# A nanobody against a DUF4817 domain-containing protein

A lysine in a loop of the target lies where two loops of the starting nanobody meet, and both form hydrogen bonds to it. The target is a DUF4817 domain-containing protein from Streptomycetaceae, and the rest of the site is largely helical. All structures and binding outcomes described here are computed, and none is measured.

Target sequence: MNFTVIAHAVEVDHGIKRLSMRFIKKYAAPGRQRLSAELCDEISKEFDKLGLITLPRRLPTSENEYVFVIEKSSTLGQTVAIASTLAALDKLGQSPLPRLFDNYPEALGHLGS

Starting nanobody: QVQLVESGGGLVQTGDSLRLSCAASGRTDSRYAFGWFRQAPGKERELVAAINVLIDIAYYADFAKGRFTISRDNAKNMLYLRMSSLKPEDTAVYYCAAIGDPAYIDEPERYEYWGQGTQVTVSS

Modelled complex:
Amino acid sequence: MNFTVIAHAVEVDHGIKRLSMRFIKKYAAPGRQRLSAELCDEISKEFDKLGLITLPRRLPTSENEYVFVIEKSSTLGQTVAIASTLAALDKLGQSPLPRLFDNYPEALGHLGS
Amino acid sequence: QVQLVESGGGLVQTGDSLRLSCAASGRTDSRYAFGWFRQAPGKERELVAAINVLIDIAYYADFAKGRFTISRDNAKNMLYLRMSSLKPEDTAVYYCAAIGDPAYIDEPERYEYWGQGTQVTVSS
Repeated sequence: MNFTVIAHAVEVDHGIKRLSMRFIKKYAAPGRQRLSAELCDEISKEFDKLGLITLPRRLPTSENEYVFVIEKSSTLGQTVAIASTLAALDKLGQSPLPRLFDNYPEALGHLGS
Repeated sequence: QVQLVESGGGLVQTGDSLRLSCAASGRTDSRYAFGWFRQAPGKERELVAAINVLIDIAYYADFAKGRFTISRDNAKNMLYLRMSSLKPEDTAVYYCAAIGDPAYIDEPERYEYWGQGTQVTVSS
């Protein structure tokens, strides 16, 4: 899979791009490969290598869904990363803000797994 | 393109303290968390502690809480693990690792960059 085009598109759009999963799949596994949970995890790993983070953090398997692809180095990317860290710590029972997500299960889902 | 080099391991006695160091180099600016893992003979690699580098918030495995402290010196690109009250069960190879996605801080398979490891042996 080759996401150089996606990384450049994010860069020229001030560090954020809204992309369909169909569009992302085209660069990950063109042709007949289905957009499975395993392929989505591989896509996330490749985005991570390119200095990219997504919102939602766990990529959906529906080709018709849209995600934000964000430069980690941008202010927004760092903000998403901080929130994702707090979500991960909450799930592990070690959050410094132990009730942060009590009433926000949807937000928790988008920030972590 | 991150290189990690551990040091500070050795042979110690039960109750002793050690400080492990990890020198990070390369493109560390896209790594949001660093962790220490350990692997005893015949066991799987397990998380000891990890730290988010944006806000310096740490996570500790249950066996490490109260005994181990993770810290870093951002100016020197150094990561530390101070281990106190060491037990024979802490005998393992200790690895420094880096991850770009903090959502998976406790998942070894999501860490992309690893050091060579440093041996810690705790005798009774």

Numbering is sequential along each chain, without an antibody scheme. Every substitution is in the binder, and each candidate is compared with the parent sequence, the best design up to that point.

## The loops around target K72 and L89

The first candidate combines Y32W and Y59V. In CDR1, Y32 hydrogen-bonds to the backbone of target K72 and rests against K72 and A81; in CDR2, Y59 covers target L89, L92 and Q94. If the binder takes on both, its engagement will likely be impaired. No reliable pose emerges. Tryptophan may be too large, or valine too short.

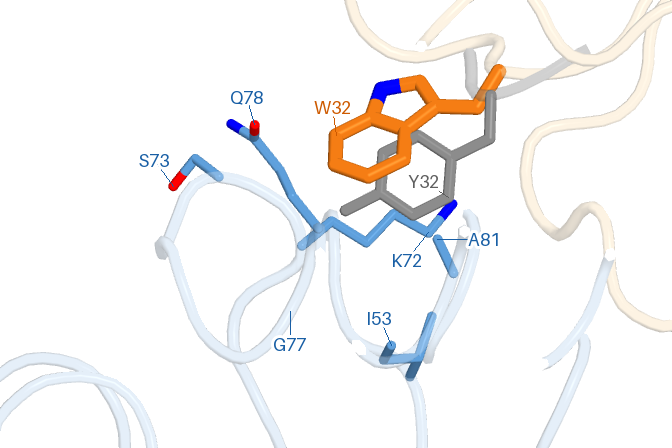
Y32W near target K72, Q78 and A81, with the old side chain gray, the new one orange and target residues blue. These views use one predicted model apiece and draw its polar contacts as dashes; the text counts only contacts that most of the models share.

E112K reverses a CDR3 charge that lies against target K49 and near the like-charged D48. The computed verdict is destabilizing for binding, and the placement becomes uncertain. Any attraction to D48 may be outweighed by repulsion from the target's nearby lysines.

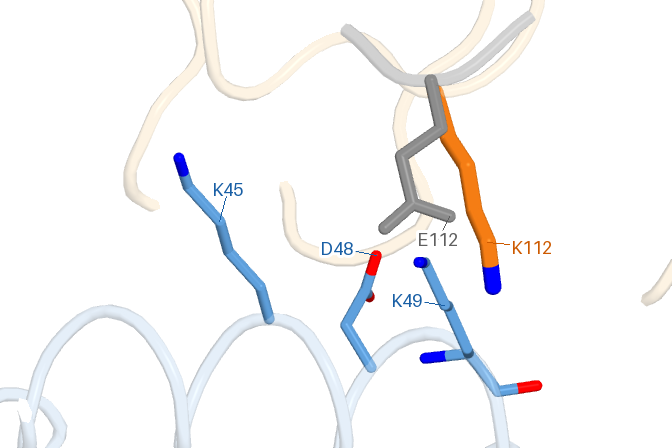
E112K, laid onto the parent's pose, with target K45, D48 and K49.

A58I enlarges a CDR2 residue that only grazes target Q94. In this variant, the predicted interaction is weakened and no dependable pose is found. So marginal a contact does not explain the loss.

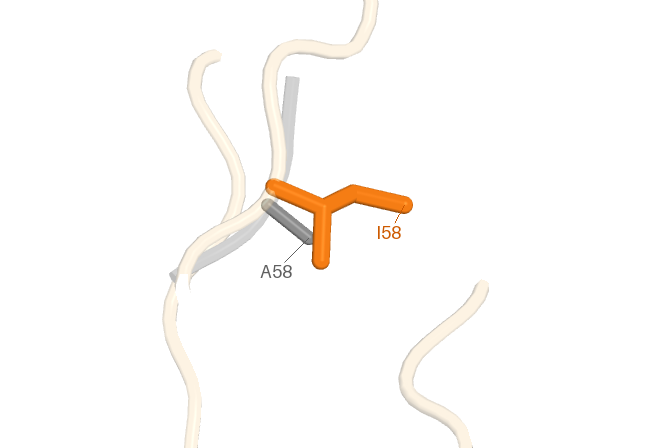
A58I, with no target residue close enough to be drawn.

I57Y replaces a CDR2 isoleucine lying against target L89 and P96. Per the model, it probably leaves recognition intact. Tyrosine keeps both contacts and adds a hydrogen bond to the backbone of target Q94, so the position seems to have room for a ring. With no clear gain, the parent stands.

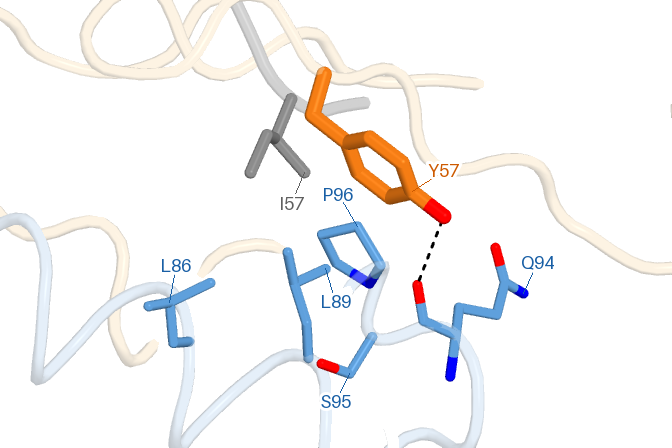
I57Y beside target L89, Q94 and P96.

S30Y accompanies L54H. The backbone of S30 bonds to target K72, while L54 meets target Q78 and I82. This variant is predicted to be a weaker binder than the parent, and its position is unresolved. Bulk at 30 or polarity against I82 could be responsible.

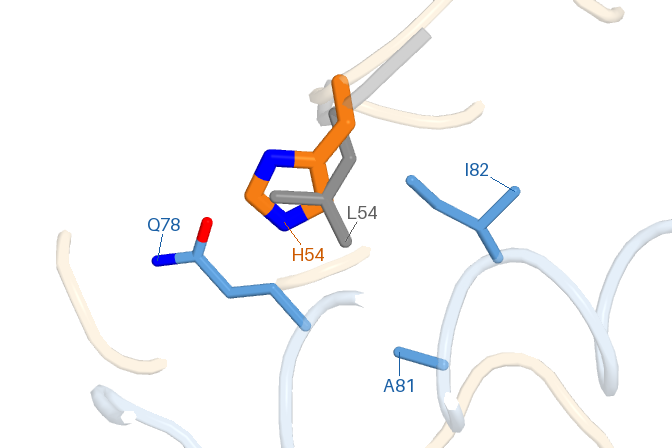
L54H beside target Q78, A81 and I82.

G100P and R110G alter CDR3, where the G100 backbone bonds to target K72 and R110 leans on target K45. With both, engagement will likely be impaired, and the model settles on no pose. Proline may distort the backbone that meets K72, while glycine removes the side chain that reaches K45.

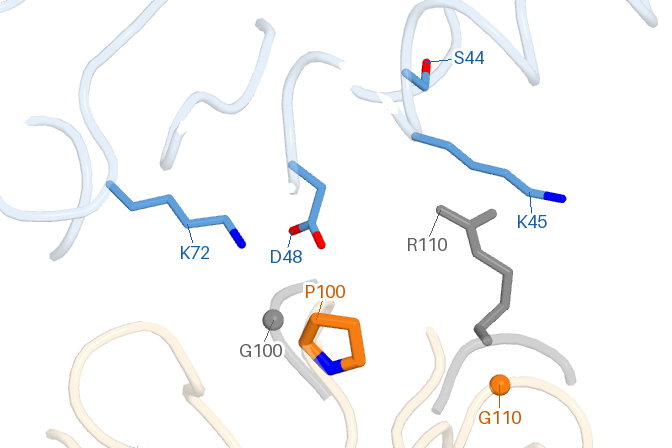
G100P and R110G with target K45, D48 and K72.

## CDR3 along the target helix

Y32L is paired with I105F. Y32 contacts target K72 and A81, whereas I105 just brushes target L92. The computed verdict is stabilizing for binding, and this candidate becomes the parent. L32 retains only nonpolar contact with K72, and binder P102 loses touch with target T85, but F105 spreads across target A88, L89 and L92. Covering that hydrophobic patch plausibly helps, although the two substitutions are not separated here.

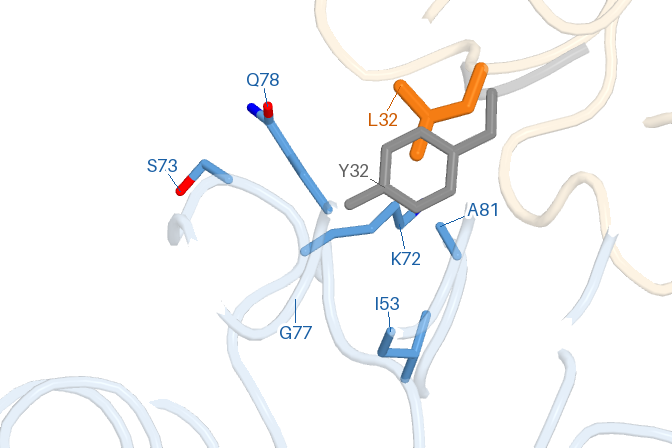
Y32L near target K72, Q78 and A81.

P102W replaces the proline that sits against target A81. In this variant, the predicted interaction is greatly weakened, with no credible pose. The loop probably runs too close to the helix to admit an indole ring.

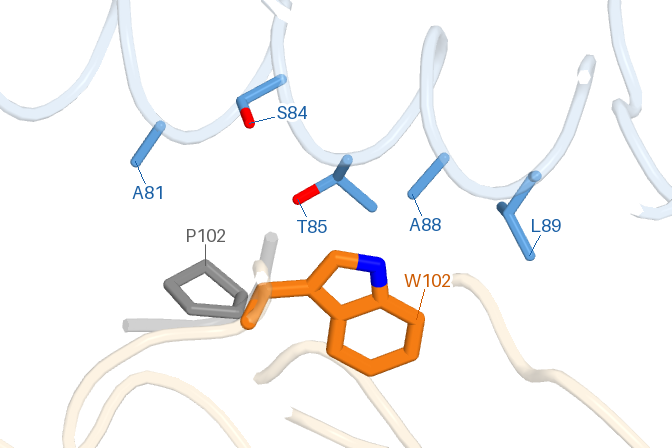
P102W beside target A81, S84 and T85.

A103G and D106V change residues touching target S84 and L92, respectively. Per the model, the pair probably impairs recognition, and the binder cannot be placed with confidence. Valine would seem to suit a leucine neighbor, so the cause may be a change in loop shape or flexibility from either substitution.

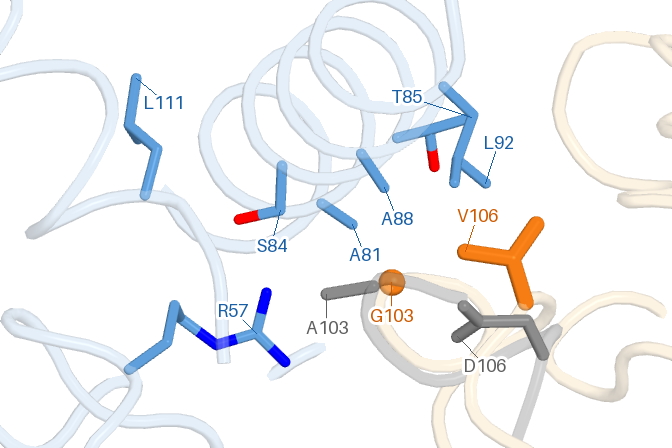
A103G and D106V with target S84, A88 and L92.

Y59K comes with D101L. Y59 covers target L89, L92 and Q94; D101 forms a salt bridge with target R57 and a backbone hydrogen bond to target D48. This variant is predicted to be a far weaker binder than the parent and has no trustworthy pose. It puts a charge against leucines and removes an ion pair, either of which could be costly.

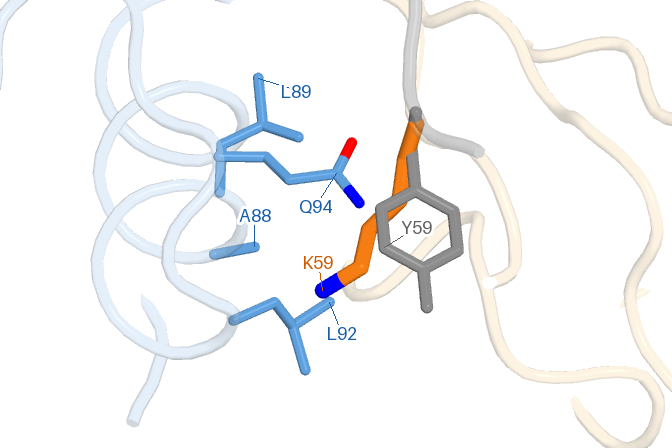
Y59K, laid onto the parent's pose, with target L89, L92 and Q94.

## CDR1 and the target's charged edge

D29S and S30N are neighbors in CDR1. D29 has no persistent target contact, and S30 bonds to target K72 through its backbone. If the binder takes on both, its engagement will likely be enhanced, so both are carried forward. S29 stays free, while N30 keeps the backbone bond and adds hydrogen bonds to K72 and the backbones of target D48 and K49. Binder D101 loses its bond to D48, and R110 leaves target K45. The compact amide probably suits this polar niche, though removing the charge at 29 may contribute.

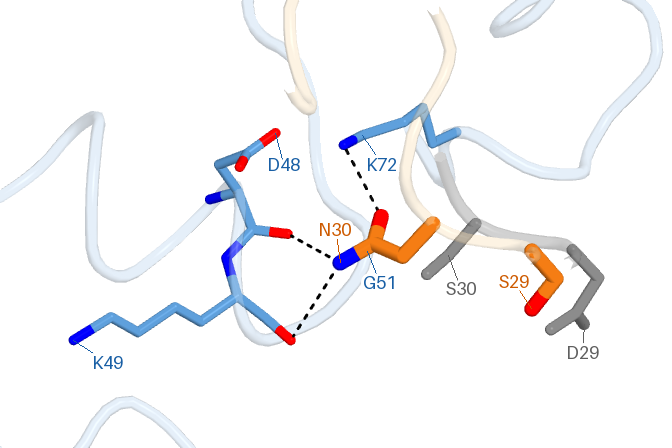
S30N and D29S with target D48, K49 and K72.

I55L and Y104N replace residues resting on target I82 and R58, respectively. The computed verdict is destabilizing for binding. L55 still meets I82, but N104 trades R58 for a hydrogen bond to target S113. Binder I57, K65 and F105 also lose contact with target L89, Q94 and A88, respectively, suggesting a looser fit overall.

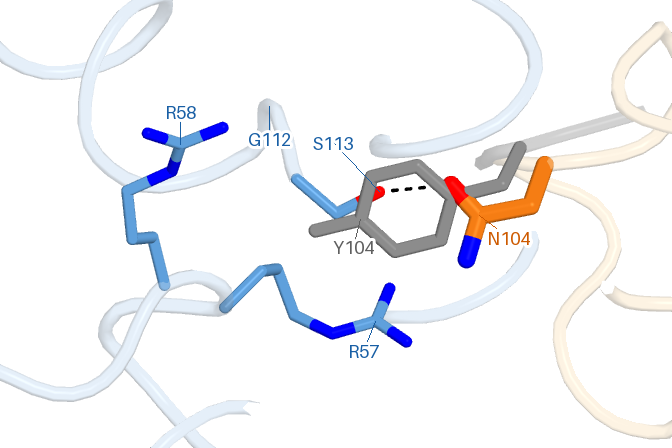
Y104N with target R57, R58 and S113.

R31Y replaces an arginine that forms a salt bridge with target D48 but lies near the positive target K72. In this variant, the predicted interaction is greatly strengthened, and it becomes the parent. Y31 itself makes no lasting contact. Binder R110 returns to target K45, and D101 replaces E112 as the acid near D48. Relief of repulsion with K72 may be worth more than the lost salt bridge.

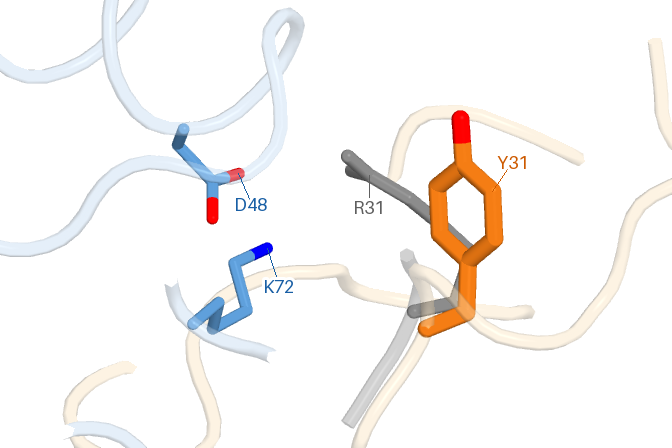
R31Y with target D48 and K72.

## Binder positions 32 and 102 beside target A81

L32Y restores the original tyrosine, together with P102S. L32 touches target K72, and P102 touches target A81. Per the model, the pair probably impairs recognition. Y32 bonds to the K72 backbone and contacts K72, Q78 and A81, while S102 bonds to target T85 and the A81 backbone. However, binder N30 loses its side-chain bonds to K72 and the D48 backbone, and E112 again approaches D48. These changes may outweigh the new bonds.

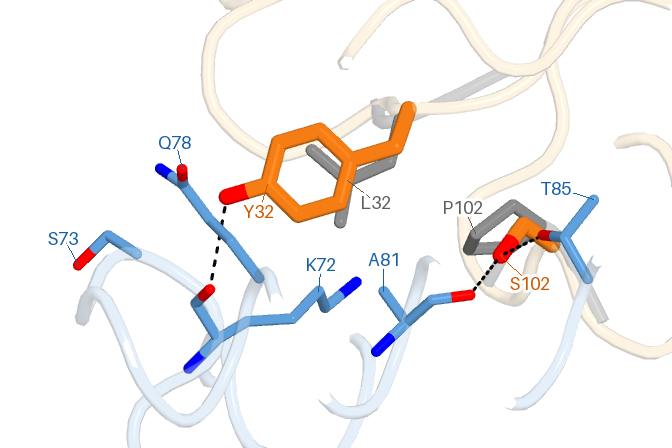
L32Y and P102S with target K72, A81 and T85.

P102S alone changes just the proline against target A81. This variant is predicted to be a weaker binder than the parent. S102 hydrogen-bonds to target T85, while binder N52 loses both its bond and its packing there. Together with the tryptophan result, this suggests that proline's compact, rigid ring fits the position.

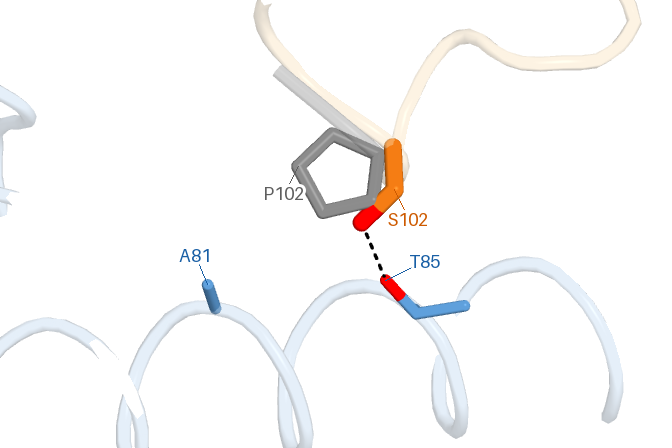
P102S beside target A81 and T85.

The next candidate joins P102S, opposite target A81, to P108E, at a CDR3 position with no regular contact. With both, engagement will likely be impaired. E108 finds no steady partner, and S102 again takes target T85 as N52 lets go. The serine is probably enough to explain the loss.

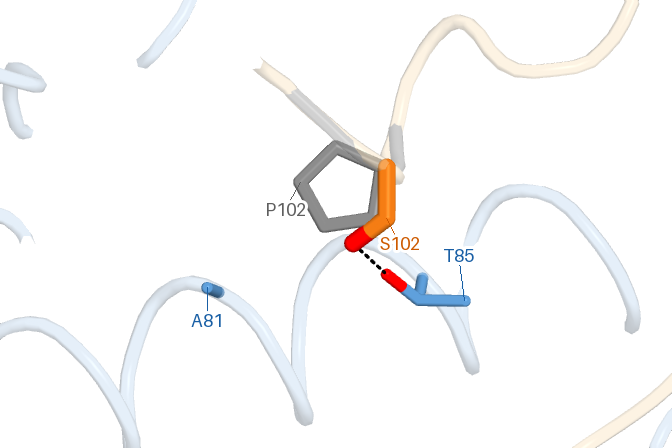
P102S, in the candidate also carrying P108E, with target A81 and T85.

P108E is also combined with L32Y, which replaces the leucine against target K72. The computed verdict is destabilizing for binding. E108 remains unengaged, and Y32 reaches target K72, Q78 and A81. Once more, N30 loses bonds to D48 and K72, and E112 nears D48, pointing toward the tyrosine.

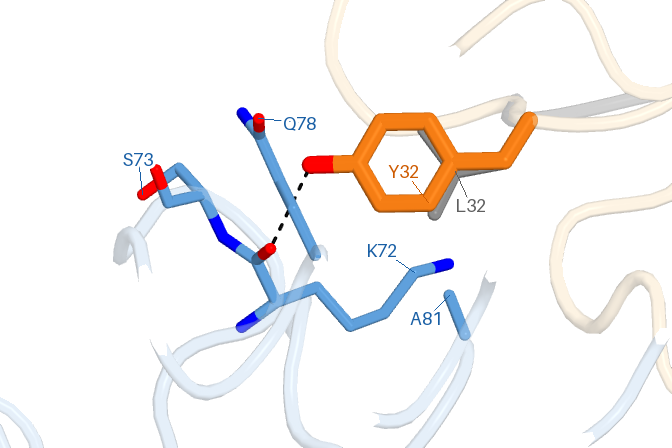
L32Y, in the candidate also carrying P108E, with target K72, Q78 and A81.

L32Y alone again replaces the leucine touching target K72. In this variant, the predicted interaction is weakened. Y32 makes the same wider contacts and N30 loses the same bonds, which isolates the tyrosine as sufficient for the loss. In this parent, the smaller leucine apparently lets N30 settle against the target.

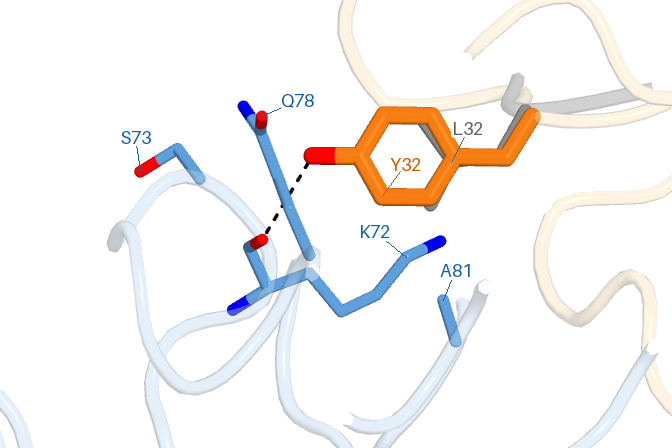
L32Y beside target K72, Q78 and A81.

## What the target asks of a binder

The best design carries D29S, S30N, R31Y, Y32L and I105F. It is predicted to bind far better than the starting nanobody, with moderate confidence in the modelled interface.

Final sequence: QVQLVESGGGLVQTGDSLRLSCAASGRTSNYLAFGWFRQAPGKERELVAAINVLIDIAYYADFAKGRFTISRDNAKNMLYLRMSSLKPEDTAVYYCAAIGDPAYFDEPERYEYWGQGTQVTVSS

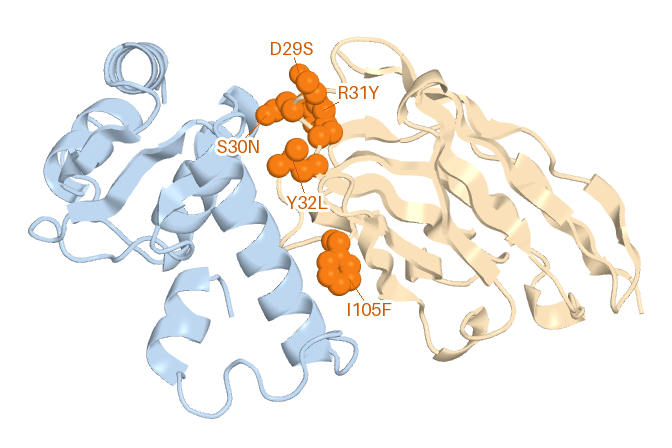
The final complex, with the target pale blue, the binder pale orange and side chains that differ from the start as orange spheres.

Around target K72 and D48, the predictions favor a neutral CDR1 segment: a compact hydrogen-bonding amide at binder 30, tyrosine over arginine at 31, and leucine at 32. The G100 backbone also engages K72, while D101 and R110 form salt bridges with target R57 and D41.

Along the target helix from Q78 to L92, they favor nonpolar cover. Binder L54 and I55 meet I82, P102 meets A81, and I57, Y59 and F105 surround L89, with N52 supplying a hydrogen bond to T85. Tyrosine is tolerated at 57. Support for several of these residues, including N30 and F105, comes only from paired substitutions.

The predictions argue against positive charge at binder 31 or 112, isoleucine at 58, tryptophan or serine at 102, and tyrosine at 32 alongside N30. They also disfavor new hydrogen bonds that come at the expense of a neighbor's contacts.